A surface crowded with charges of both signs poses a chemical problem: a binder must displace water from it without stranding polar groups or forcing like charges together. The site considered here, on the phosphohistidine phosphatase SixA from Chlorobiaceae, is such a surface, with acidic and basic side chains interspersed among small hydrophobic ones on helices and loops.

The target sequence is: MKTLYLVRHAKAGWKDPAQSDFDRSLTKQGRRQAEEMSERLRKKGITPERLISSPAHRALETAEIFADTLGIERREIVQKIEIYEGGIDALAVIVRSLADEDNTVMLFGHNPMISHFVQWLTAKPAEAMNTCGIAKIELDCDHWRDTAEGSGKLVWYKFPERE

The starting binder, a nanobody, is: QVQLQESGGGLVQAGGSLRLSCAASGNTSSISYMGWYRQAPGKEREFVAGIADEFTAYADSVKGRFTISRDNAKNTVYLQMNSLKPEDTAVYYCAAELRRSYEDYWGQGTQVTVSS

Predicted complex (target, then binder):
């Protein structure tokens, strides 16, 4: 059994029209979203063995807040630029390449691709994920390389409910 | 632990083609992923294409023009680049990732220059 948590980064903003999209950072509300959602995971005793993140500032900042709350060192977060620059195929390639010693992995990415990836994994229509939304997917396989379209089951989807 | 050697770069006219190769040696049985990345002067390194087993992925800017493939017997990954544009000019790097450690290994890069 492999478990994949797919997280859309928390709410981000534009401080300067000239700021690159890569450099966009979390708003104060976005930080509160990440703190709230990671605390809900901590209370349920969920501790992923590996955090994988897009290096775009908003995704990495979300992953760092989760790491802090869950007792994971920030330097252990694995960054993969293809999450930012690739399509759902890049997410599939990443998941298929994961270490089999890690049975529980959390991946931080962006819409629309992360939402499309939930749909690809489950072979079911899915609504767009909310900022800092978390989809828990179980893969009934012993090896990440067995991940394919429709190989996952959506166990639950949770998201911040307040503004 | 893993060594990567790129080849196949060079100068080509816009609309032309090149085929890059990346040969892996050393502890190659541990490799879970191989990919191509590129870096133009003054820019950040960006993703081009990746392969894990039979699954391939491409950056949007190259999709439909570039094809990644692997020869497992030779531990070699190829990048077929067609319909080349001046904006494809960059140093192209091969990378490999080991399954157990997520450790990245990088080649030294090969220059691709596309003239208009």
């Amino acid at each position: 059994m492999k478990t994949l948590y797919l997280v859309r980064h928390a709410k981000a903003g534009w401080k300067d029209p000239a700021q690159s999209d890569f450099d966009r950072s979390l708003t104060k509300q976005g930080r509160r979203q990440a703190e709230e959602m990671s605390e809900r995971l901590r209370k349920k005793g969920i501790t992923p063995e590996r955090l994988i993140s897009s290096p775009a500032h908003r995704a990495l900042e979300t992953a760092e807040i989760f790491a802090d709350t869950l007792g994971i060192e920030r330097r252990e977060i694995v960054q993969k630029i293809e999450i930012y620059e690739g399509g759902i195929d890049a997410l599939a390639v990443i998941v298929r390449s994961l270490a089999d010693e890690d049975n529980t992995v959390m991946l931080f990415g962006h819409n629309p691709m992360i939402s499309h990836f939930v749909q690809w994994l489950t072979a079911k229509p899915a609504e767009a994920m909310n900022t800092c939304g978390i989809a828990k997917i179980e893969l009934d396989c012993d090896h990440w390389r067995d991940t394919a379209e429709g190989s996952g089951k959506l166990v639950w989807y949770k998201f911040p409910e307040r503004e | 632990q893993v060594q990567l050697q790129e080849s196949g770069g060079g100068l080509v006219q816009a609309g032309g083609s090149l085929r890059l190769s990346c040969a892996a040696s050393g502890n190659t049985s541990s490799i879970s992923y191989m990919g191509w990345y590129r870096q133009a002067p003054g820019k950040e390194r960006e993703f081009v294409a990746g392969i894990a087993d039979e699954f391939t992925a491409y950056a949007d800017s190259v999709k439909g023009r570039f094809t990644i493939s692997r020869d497992n017997a030779k531990n070699t990954v190829y990048l077929q680049m067609n319909s080349l544009k001046p904006e494809d000019t960059a140093v192209y790097y091969c990378a490999a990732e080991l399954r157990r450690s997520y450790e990245d290994y990088w080649g030294q890069g090969t220059q691709v220059t596309v003239s208009s």

Residues are numbered sequentially along each chain, not by an antibody scheme. Every structure and every effect on binding described here comes from computation, not experiment. Each mutant of the binder is compared with the parent sequence, the best design up to that point.

The first mutation is Tyr102→Phe, in CDR3. The tyrosine packs against the target's Arg50, Val78, Leu98 and Ala99, and hydrogen-bonds to Asp102 and the Ala99 backbone. Modelling suggests much poorer binding. No reliable pose emerges, and since only the hydroxyl is removed, its hydrogen bonds probably anchor the loop.

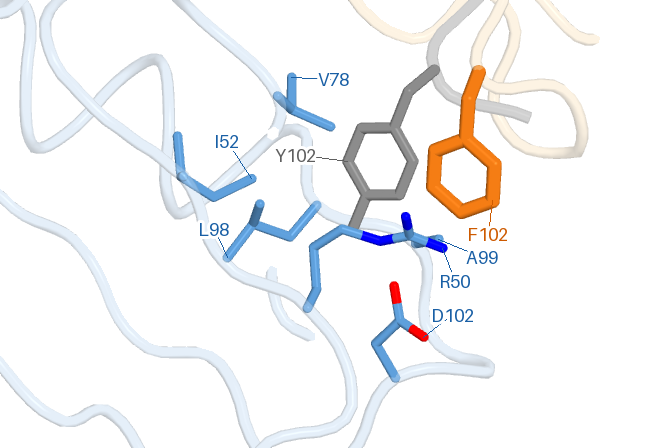
Tyr102→Phe overlaid on the parent pose near target Ala99 and Asp102, with the old side chain gray, the new one orange and target residues blue. Dashes in these pictures mark polar contacts in a single prediction; the text goes by what most predictions agree on, which may be fewer bonds.

Phe55→Trp and Tyr58→Asn come together in CDR2, where Phe55 lies against the target's Ala92, Arg96 and Trp120, and Tyr58 grazes Gly86. With these mutations, the binder's hold is predicted to tighten, and the mutant becomes the parent sequence. Trp55 additionally reaches target Ala148, while Asn58 remains peripheral. The larger ring may help, but neither mutation is tested alone.

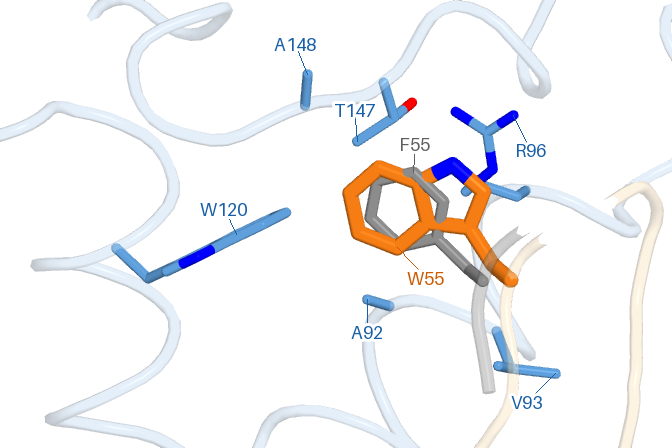
Phe55→Trp beside target Ala92, Arg96, Trp120 and Ala148.

Tyr102→Arg replaces the ring lying among target Arg50, Val78 and Leu98 with a flexible cation. Against the parent sequence, this mutant loses on predicted affinity. Its placement is uncertain; arginine can donate hydrogen bonds, but plausibly suits neither the hydrophobic residues nor the neighbouring positive charge.

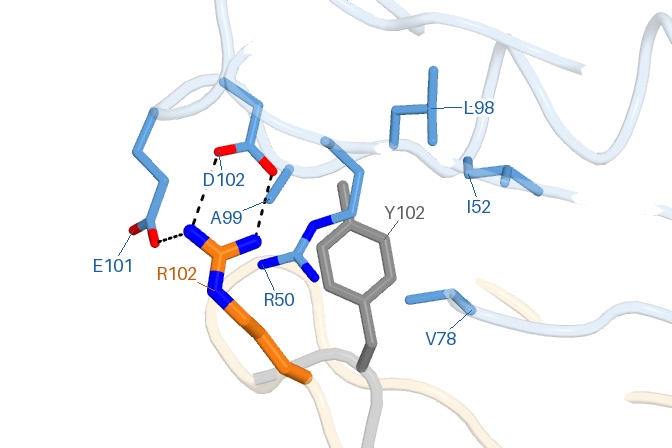
Tyr102→Arg near target Arg50, Val78 and Leu98.

The same Tyr102→Arg is next paired with Arg100→Asp, which removes a CDR3 salt bridge to target Glu101. The pair renders the binder less sticky in the model. Asp100 makes only glancing contact, and Arg102 takes over the bridge to Glu101 while sitting close to target Arg50. The relocated bridge apparently cannot replace what the original residues supply.

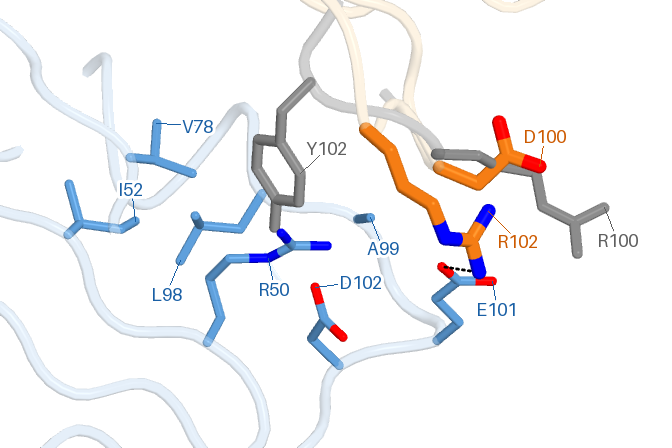
Tyr102→Arg and Arg100→Asp near target Arg50 and Glu101.

Asn58→Asp alters a residue that skims target Gly86, while Arg100→Ser gives up packing and charge pairing with Glu101. Together they impair computed binding. Asp58 has no lasting contact and Ser100 scarcely reaches the target. The lost bridge is a plausible cause, though the added negative charge may contribute.

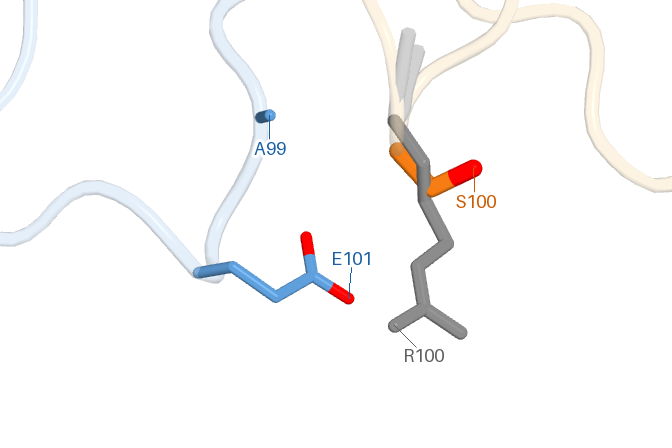
Arg100→Ser beside target Ala99 and Glu101.

Asp53→Glu lengthens the CDR2 acid paired with target Arg96, and accompanies Tyr102→Phe at the Ala99 and Asp102 contact. The calculation points to far weaker binding, with no dependable pose. Since Phe102 alone did likewise earlier, little can be inferred about Glu53.

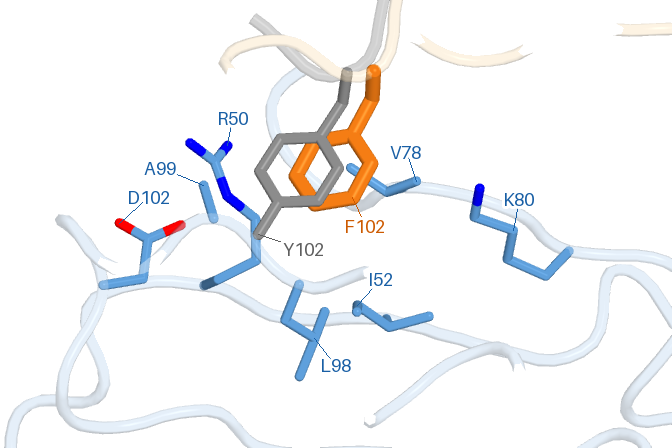
Tyr102→Phe near target Leu98, Ala99 and Asp102.

Trp55→Glu replaces the ring against target Ala92, Arg96, Trp120 and Ala148, and Thr56→Val changes a residue at the fringe of Asp89 and Val93. The hold is expected to loosen greatly. The complex is not confidently modelled; a carboxylate may be a poor substitute for aromatic packing, although Val56 could share responsibility.

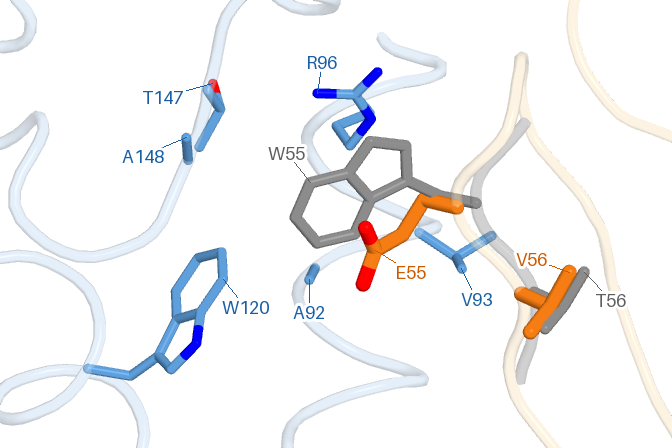
Trp55→Glu and Thr56→Val near target Ala92, Arg96 and Trp120.

Tyr102→Phe is then made alone in the current parent sequence, where the tyrosine still bonds to target Ala99 and Asp102. It loses heavily on predicted affinity and again lacks a credible pose. The CDR2 mutations evidently do not make the hydroxyl dispensable.

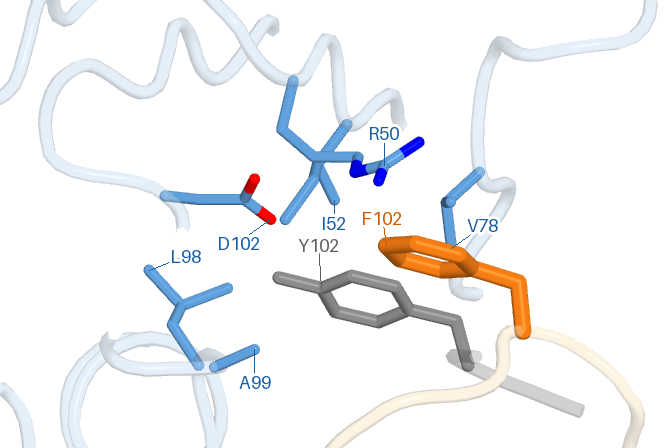
Tyr102→Phe among target Arg50, Val78, Ala99 and Asp102.

Ala52→Met and Ala57→His enlarge two CDR2 alanines, the former just short of target Val93 and Ser97, the latter packed against Asp89, Ala90 and Val93. The modelled binder becomes much less sticky, and its pose is unresolved. Histidine may crowd the helix, but the effect of methionine cannot be separated.

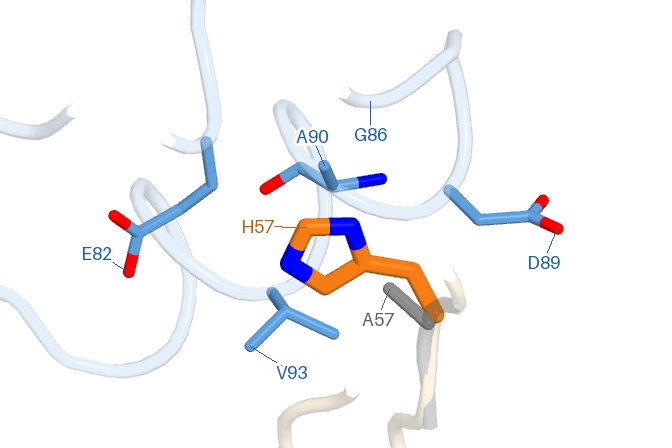
Ala57→His overlaid on the parent pose beside target Asp89, Ala90 and Val93.

Ala52→Tyr acts alone on that light contact with target Val93 and Ser97. It greatly improves predicted binding and is carried forward. Tyr52 packs against target Arg96 and Ser97, probably filling space that alanine leaves empty. The gain comes despite the binder's Ser32 losing its hydrogen bond to Ser97, Asp53 its bridge to Arg96, and Trp55 its contact with Ala92.

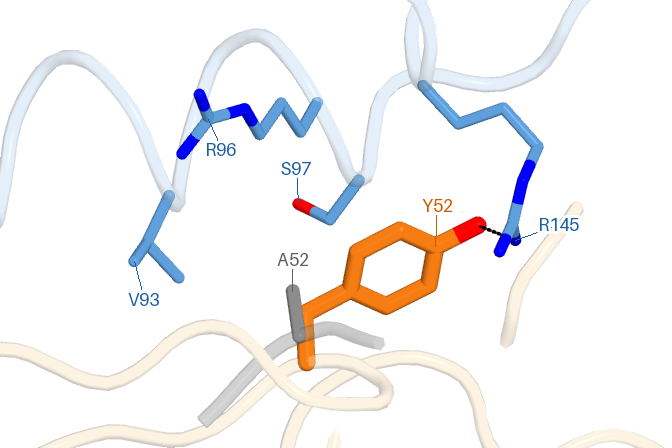
Ala52→Tyr beside target Val93, Arg96 and Ser97.

Arg100→Tyr changes a side chain that now simply rests against target Glu101. Modelling indicates much poorer binding and yields no trustworthy pose. A flexible cation may suit this acidic loop better than a rigid ring, even without a steady salt bridge.

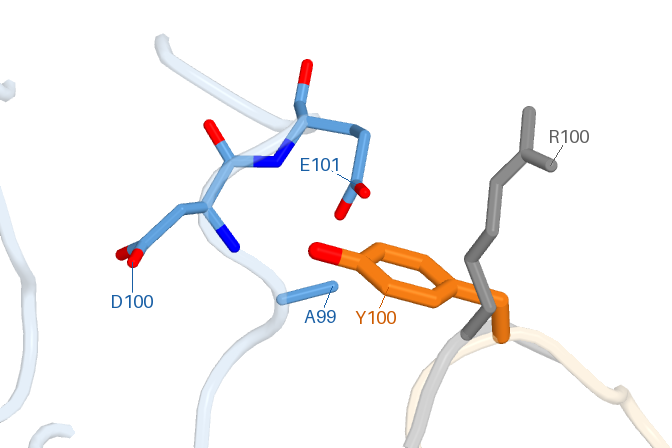
Arg100→Tyr overlaid on the parent pose near target Asp100 and Glu101.

Tyr52→Thr removes the ring from target Arg96 and Ser97, while Glu97→His removes the CDR3 acid paired with Lys80. The predicted hold slackens sharply. No convincing pose remains, and lost packing, lost charge pairing or both could be responsible.

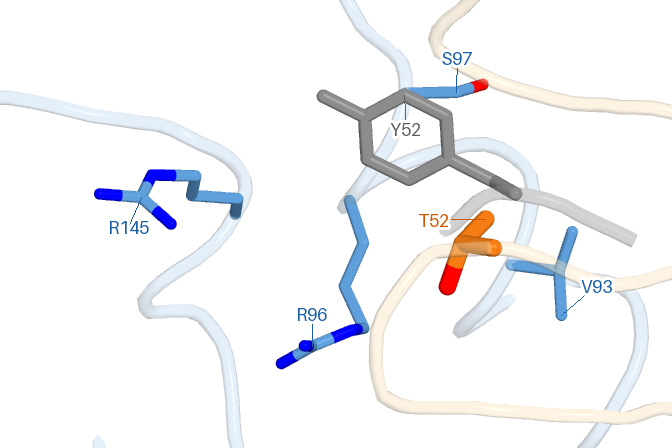
Tyr52→Thr near target Arg96 and Ser97.

Tyr52→Trp puts a larger ring at the same Arg96 and Ser97 contact. This mutant falls far behind the parent sequence in computed affinity. Trp52 retains that packing and also reaches target Arg145, so the contacts do not explain the loss; tyrosine's shape or hydroxyl may matter.

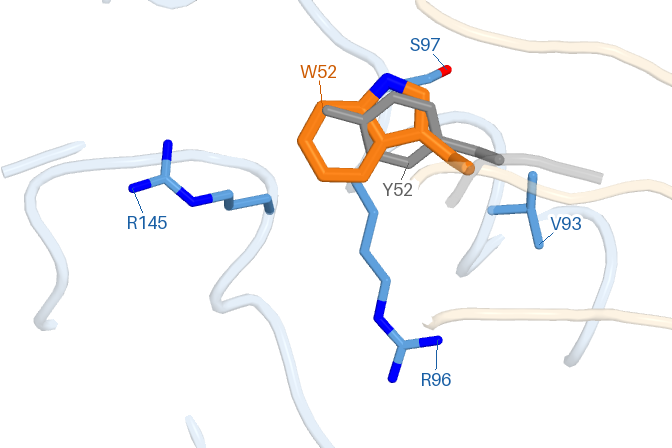
Tyr52→Trp beside target Arg96, Ser97 and Arg145.

Tyr52→Ala withdraws the ring from target Arg96 and Ser97, and Glu97→Ser shortens the partner of Lys80. The binder is predicted to be far less sticky. Ala52 hardly meets the helix, while the binder's Ser97 hydrogen-bonds to target Lys80 and its Asp104 forms a salt bridge there. These substitutes apparently fail to compensate, consistent with the earlier gain from Tyr52.

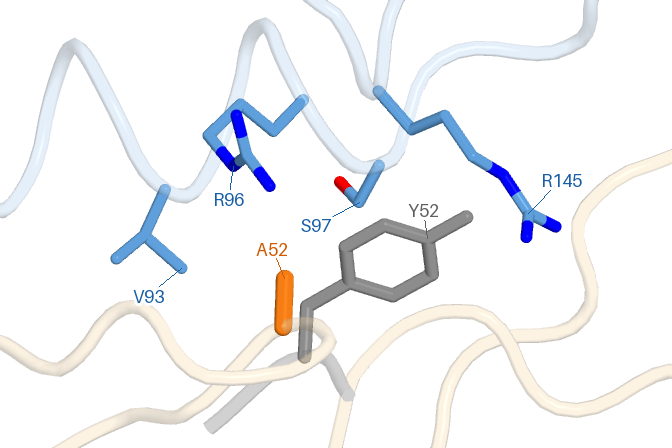
Tyr52→Ala near target Val93, Arg96 and Ser97.

Ala57→Ile and Ala59→Lys alter CDR2 residues that respectively pack against target Asp89 and Ala90 and brush Glu85. They severely impair modelled binding. Ile57 contacts Ala90 and Val93, Lys59 forms no bridge to Glu85, and the binder's Phe47 leaves target Gly86. Extra bulk at position 57 may displace the binder, though neither mutation is isolated.

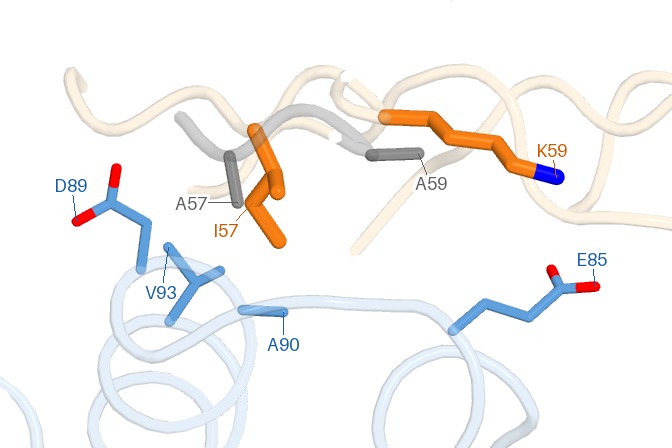
Ala57→Ile and Ala59→Lys near target Glu85, Asp89, Ala90 and Val93.

Trp55→Phe restores the original ring where tryptophan now contacts target Arg96 and Arg145, and Asp104→Thr changes a CDR3 residue without steady contact. The calculation suggests better binding, and this mutant becomes the parent sequence. Phe55 packs on Arg96, and Thr104 stays clear of the target. The binder's Asn58 gains a backbone hydrogen bond to Asp89, while Phe47 loses one to Glu85. The smaller ring may fit better alongside Tyr52, but removing the charge could also contribute.

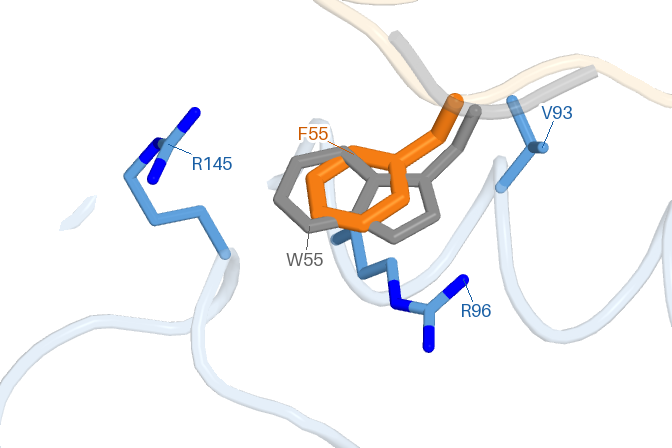
Trp55→Phe beside target Arg96 and Arg145.

Tyr33→Arg changes a CDR1 residue that hydrogen-bonds to target Glu82 and packs on Val93, while Phe55→Gly strips the ring from Arg96. The hold is expected to weaken greatly. Arg33 pairs with Glu82 but approaches the like-charged target Lys80, Gly55 has no persistent contact, and the binder's Asp53 loses a bridge to Arg145. Repulsion and lost aromatic packing may both play a part.

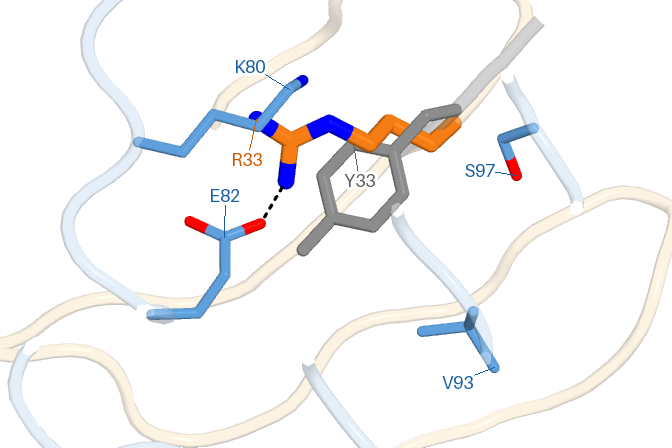
Tyr33→Arg near target Lys80, Glu82 and Val93.

Tyr102→Arg is revisited in this parent sequence, whose tyrosine keeps its packing and its bonds to target Ala99 and Asp102. The mutant loses by a wide margin on predicted affinity. Arg102 packs against target Arg50 and Val78 but lacks those hydrogen bonds, and its proximity to Arg50 is probably repulsive.

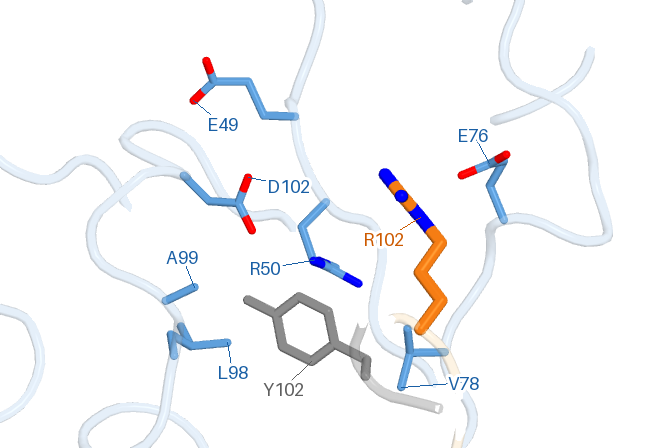
Tyr102→Arg among target Arg50, Val78, Ala99 and Asp102.

The best design carries Ala52→Tyr, Tyr58→Asn and Asp104→Thr, with Phe55 restored. It has a confidently modelled interface and is predicted to bind far better than the starting nanobody.

Its sequence is: QVQLQESGGGLVQAGGSLRLSCAASGNTSSISYMGWYRQAPGKEREFVAGIYDEFTANADSVKGRFTISRDNAKNTVYLQMNSLKPEDTAVYYCAAELRRSYETYWGQGTQVTVSS

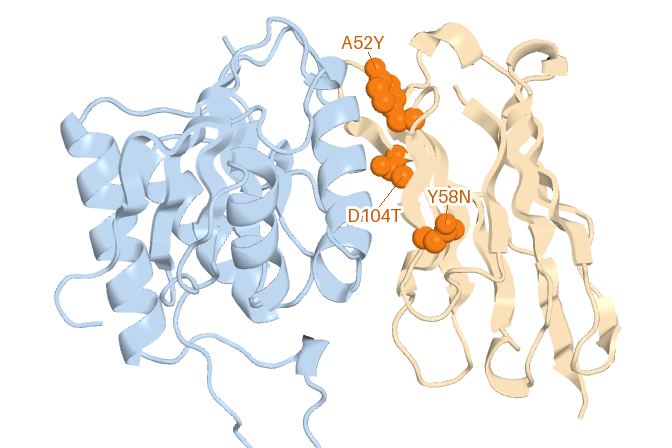
The final complex, with the target pale blue, the binder pale orange and side chains differing from the start as orange spheres.

For this target, the predictions most clearly favor tyrosine at binder position 102, combining packing with hydrogen bonds to target Ala99 and Asp102, and tyrosine at 52, against target Arg96 and Ser97. They also favor arginine at 100, beside target Glu101. Evidence from paired mutations, which is less decisive, supports an aromatic ring at 55, a small residue at 57, tyrosine at 33 and an acid at 97 facing target Lys80. In the final model, the binder's Asp53 and Glu54 pair with target Arg145, and framework residues Tyr37, Arg45, Phe47 and Trp106 cover target Ile81 and Glu82, although the framework is never varied. The predictions disfavor removing the hydroxyl at 102, placing a cation near target Arg50, and introducing tryptophan at 52 or tyrosine at 100: a larger side chain or an extra contact is not in itself a better fit.